# Shaping a minibinder for a bacterial phosphotransferase

A lone histidine sat in a loop at the binding site, near helices bearing both hydrophobic and charged side chains. It belonged to our target, phosphoenolpyruvate--glycerone phosphotransferase from Bacillales.

Here was the target: MINLILVSHSEKLAAGLKELLAEMAPDTPVLLAAGLADGSIGTDASRIEETMNELTDDGLILTDIGSATMNAELALELYSGDRSVQFVEAPLVEGAFLAAVLSGQSKSLDEIVTGVKSEFG

And here was the starting binder, 63 residues long: WTIEELRRQRRGVQRVLARARANPRILNPRTIETFRDGFLDLLARLAEGPLGPEVREIYRRVA

The binder approached with two helices and the loop between them. Each round mutated the baseline, meaning the best design up to that point. No affinity was ever measured for these designs; structures and outcomes alike were predictions.

## W1F/F35L

Introducing W1F/F35L into the binder greatly increased its predicted affinity. At the N-terminus, phenylalanine rested on target I65, as tryptophan had. In the second helix, L35 kept target G16, L17 and V93 but gave up L13 and L20, while binder R8 gained a salt bridge to target E89. Smaller hydrophobic side chains may have let the binder settle better, though neither mutation could be credited alone. Both entered the baseline.

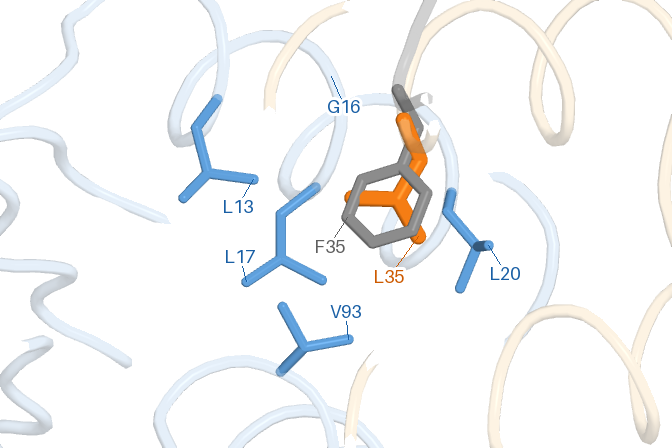
F35L is shown with the old side chain gray, the new one orange, and target L13, G16, L17, L20 and V93 blue. These views use one predicted model apiece and draw its polar contacts as dashes; the text counts only contacts that most of the models share.

## L42S

L42S was expected to weaken binding. From the second helix, leucine had lain against target S10 and I41. Serine met only H9, that lone histidine, and binder L46 also lost target I41. A small polar side chain probably left too much of this surface uncovered, and the baseline kept leucine.

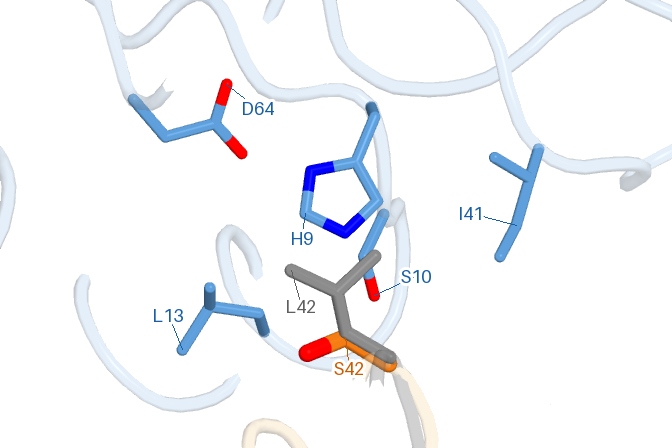
L42S appears with target H9, S10, L13, I41 and D64.

## D41L

With D41L, one position earlier, modelled binding dropped sharply. Aspartate had sat against target K12, whereas leucine only grazed S10, and binder L42 came away from target S10 and I41. Removing a negative charge beside a lysine was a likely cause. Aspartate stayed.

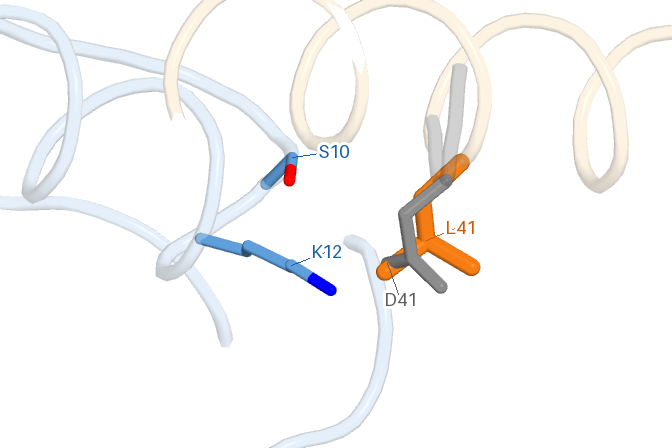
D41L appears with target S10 and K12.

## T31Y

Introducing T31Y decreased the computed affinity. Early in the second helix, threonine had touched target E19, L20 and E23 and hydrogen-bonded to E23. Tyrosine lost L20 and that bond, and the backbone of binder N28 lost its own bond to E23. The ring may have been too bulky here, and it was not kept.

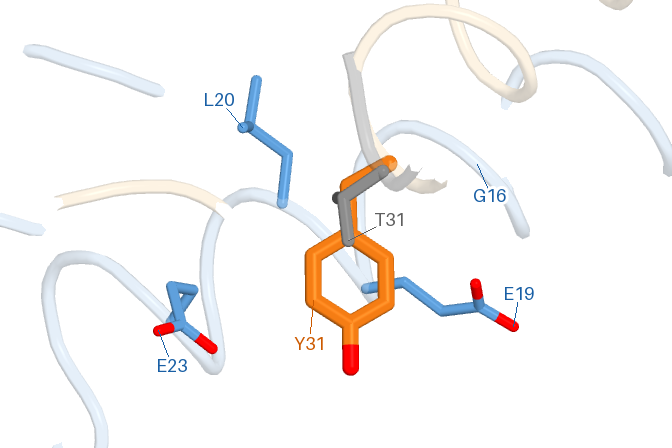
T31Y is shown beside target G16, E19, L20 and E23.

## L27N

L27N was expected to leave binding about as it was. In the baseline, this loop leucine only brushed target L20, E23 and M24, and asparagine brushed E23 alone. There was apparently little packing to lose. The baseline stood.

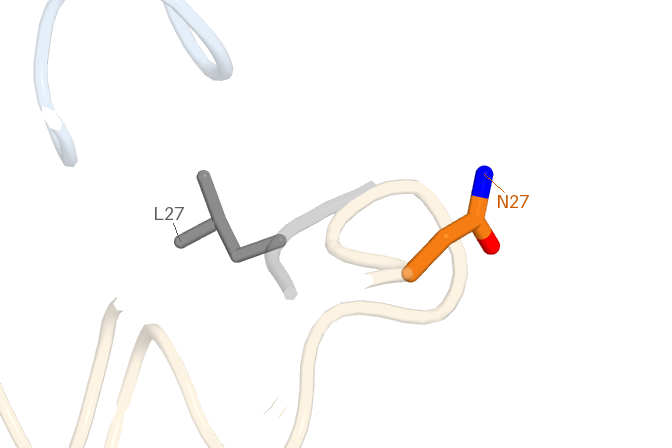
L27N is shown with the old binder laid onto the new pose and no target residue near enough to draw.

## L42M

Given L42M, predicted binding stayed roughly level. Methionine kept target S10 and traded I41 for L13, so a similarly sized hydrophobic chain seemed an adequate substitute. Binder L46 lost target I41 here too, suggesting that this loss alone had not explained the serine result. Leucine remained.

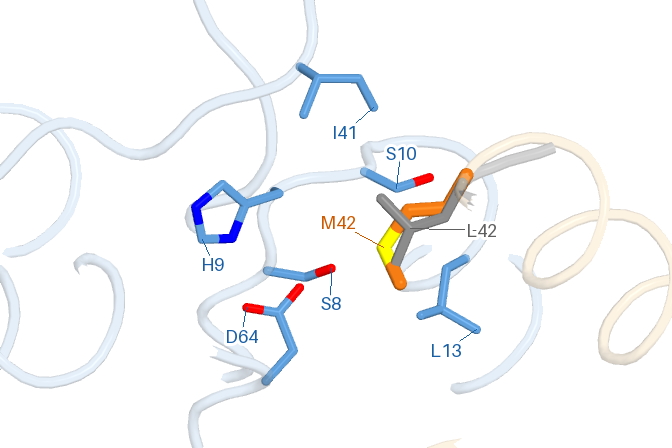
L42M appears among target S8, H9, S10, L13, I41 and D64.

## T31L

Putting T31L into the binder left its predicted affinity essentially unchanged. Like tyrosine, leucine gave up target L20 and cost both hydrogen bonds to E23. This time, however, binder A20 picked up L20. That contact, or leucine's more modest size, may have made the difference. The baseline retained threonine.

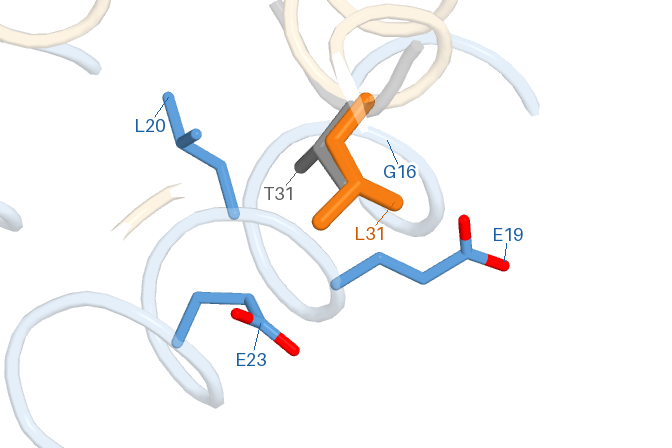
T31L is shown beside target G16, E19, L20 and E23.

## L42F/R45A

L42F/R45A was predicted to weaken binding. Phenylalanine spread across target H9, S10, L13 and I65 but left I41, as did binder L46. A turn along the helix, alanine still touched target I41 but lost arginine's contact with S40 and its hydrogen bond to the G39 backbone. Either the larger ring or the missing arginine could have been responsible, and neither mutation went forward.

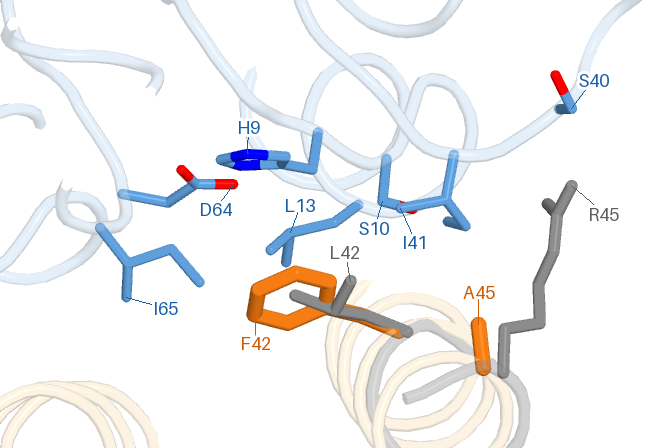
L42F/R45A appears with target H9, S10, L13, S40, I41, D64 and I65.

## N28H

With N28H, computed binding held about steady. This loop residue hydrogen-bonded to target E23 through its backbone, which presumably made the side chain easy to exchange. Binder L27 gained contact with target L20, but the baseline did not change.

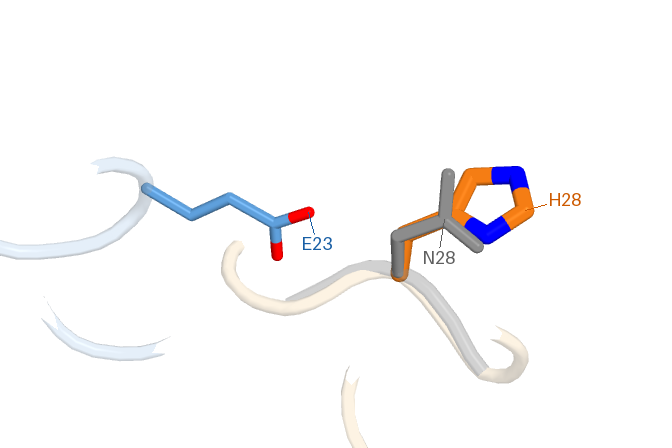
N28H is shown next to target E23.

## R19W

Introducing R19W increased the predicted affinity. In the first helix, arginine had scarcely reached target F97, whereas tryptophan lay against it. Binder L27 also settled onto target L20 and E23. A broad aromatic ring plausibly suited the phenylalanine better than a charged chain had, and R19W joined the baseline.

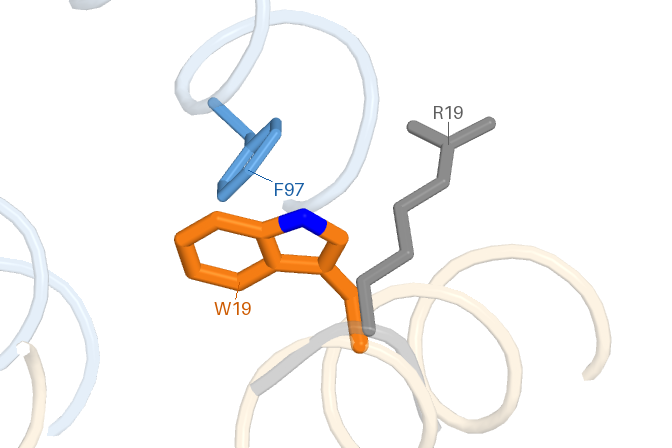
R19W is shown next to target F97.

## G12R/L27H

G12R/L27H was expected to weaken binding severely. In the first helix, glycine had only skimmed target V93 and E94; arginine reached P91 and formed a salt bridge with E94. In the loop, histidine exchanged packing against target L20 and E23 for a backbone hydrogen bond to E23.

Other contacts appeared too, but binder E5 lost its bond to target G66, binder L6 left target I65, and binder R8 left target P91. Arginine may have wedged the helix out of place, although this round could not separate the two mutations. Both were dropped.

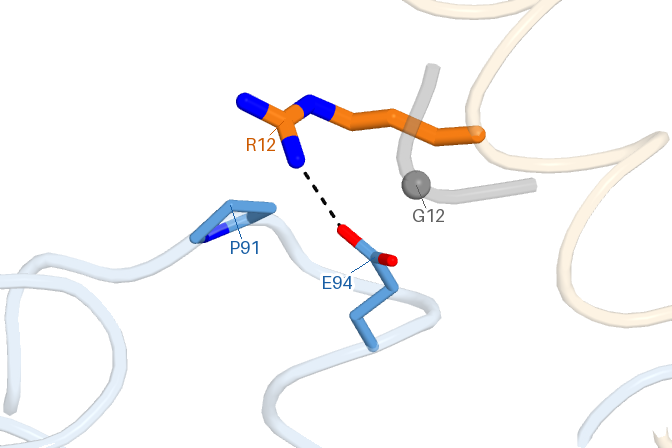
G12R appears with target P91 and E94.

## I26G/L35K

Given I26G/L35K, predicted binding fell steeply. The loop's I26 had touched target M24, and binder L35 had nestled against target G16, L17 and V93. The variant could not be placed reliably, so its contacts were unknown. Burying a lysine could have been costly, as could loosening the loop with glycine. Neither was kept.

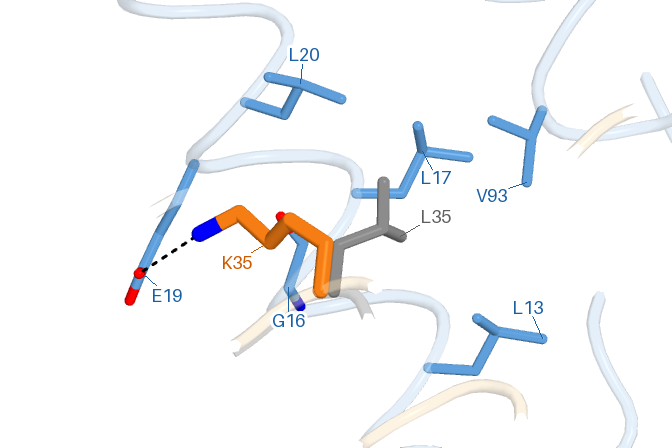
L35K is shown with target L13, G16, L17, E19, L20 and V93.

## F1S/L6F

Introducing F1S/L6F lowered the modelled affinity. Both binder positions had leaned on target I65. Phenylalanine at 6, in the first helix, still did, but serine at 1 found no stable partner, and binder Q9 lost I65 as binder E5 gained it. Losing the terminal ring was one possible cause, crowding at 6 another. The baseline stood.

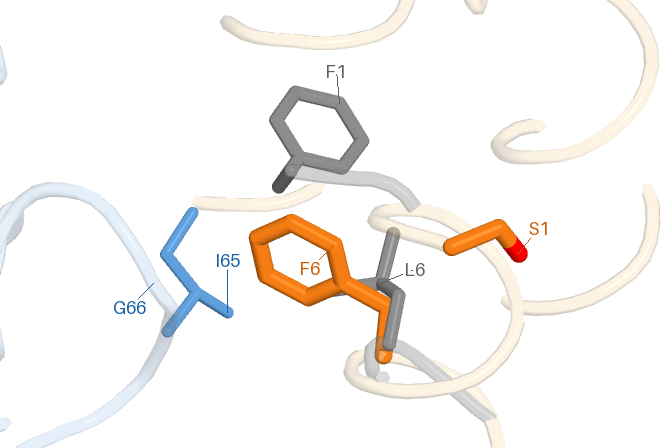
F1S/L6F appears with target I65 and G66.

## L27V

L27V was expected to improve binding greatly. Leucine had rested on target L20 and E23, and valine merely grazed them, so the contacts did not explain the gain. The shorter, branched side chain might have favored a useful loop shape. L27V entered the baseline.

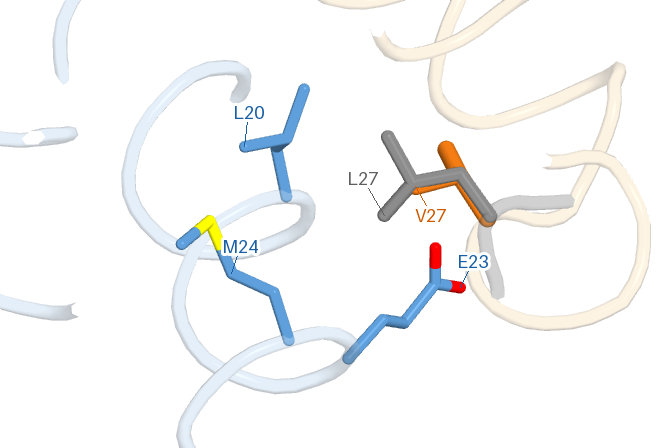
L27V is shown beside target L20, E23 and M24.

## V13S/T31I

With V13S/T31I, computed binding dropped a long way. In the first helix, serine still met target V93, but put a polar group against a hydrophobic one. Isoleucine kept threonine's neighbors without its hydrogen bond to target E23, and binder L42 and L46 both lost target I41. Since T31L had tolerated losing that bond, serine was a reasonable suspect, though it was never tested alone. Both mutations were discarded.

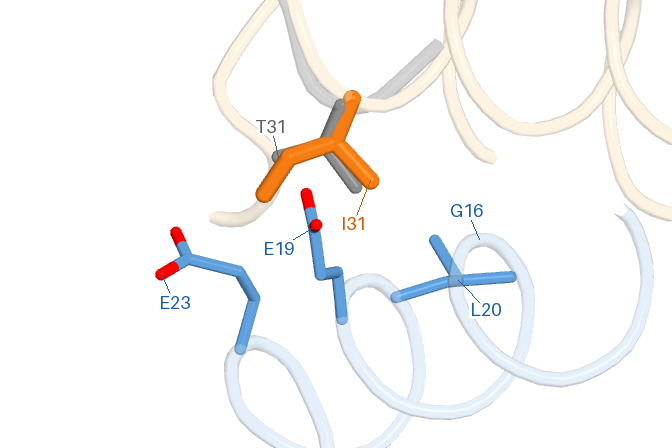
T31I appears with target G16, E19, L20 and E23.

## G38Q

Introducing G38Q decreased the predicted affinity. In the second helix, glycine had lightly touched target S10, K12 and L13. Glutamine pressed against K12 and L13, while binder D41 lost its packing with K12 and binder R15 its packing with target E94. The added side chain may have intruded on the aspartate-lysine pair. Glycine stayed.

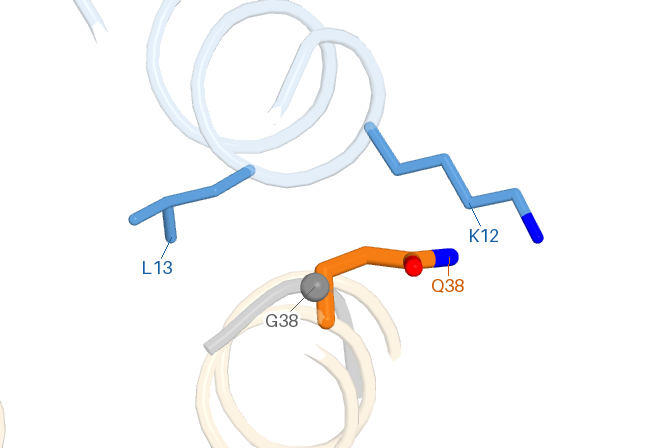
G38Q is shown beside target K12 and L13.

## W1F/R19W/L27V/F35L

The best design overall carried these four mutations. It was predicted to bind far better than the start, with a confidently modelled interface.

Its sequence was: FTIEELRRQRRGVQRVLAWARANPRIVNPRTIETLRDGFLDLLARLAEGPLGPEVREIYRRVA

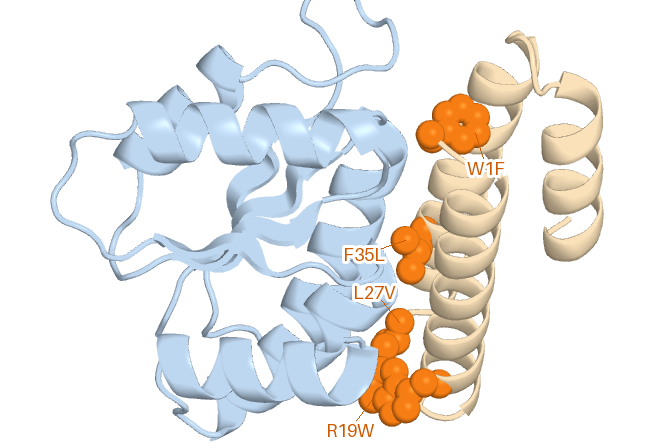
The whole final complex shows the target in pale blue and the binder in pale orange, with the W1F/R19W/L27V/F35L side chains as orange spheres.

So what did this target want from a binder? The predictions favored hydrophobic side chains of suitable size: binder F1 and L6 on target I65, binder V13, V16 and L35 around target V93, and binder W19 on target F97 and M24. They preferred valine at binder position 27, for reasons that remained unclear, and accepted leucine or methionine at 42 and threonine or leucine at 31.

Around that packing, the favored design paired binder R8, R15 and D41 with the opposite charges of target E89, E94 and K12, while binder E5, Q9 and R45 hydrogen-bonded to the target's backbone.

The predictions disfavored leucine in place of the binder's acid at 41, serine at 42, tyrosine at 31 and glutamine at 38. Less certainly, because the mutations came in pairs, they argued against polar residues at 1, 13 and 35 and a long side chain at 12. A comfortable fit seemed to matter more than simply adding contacts.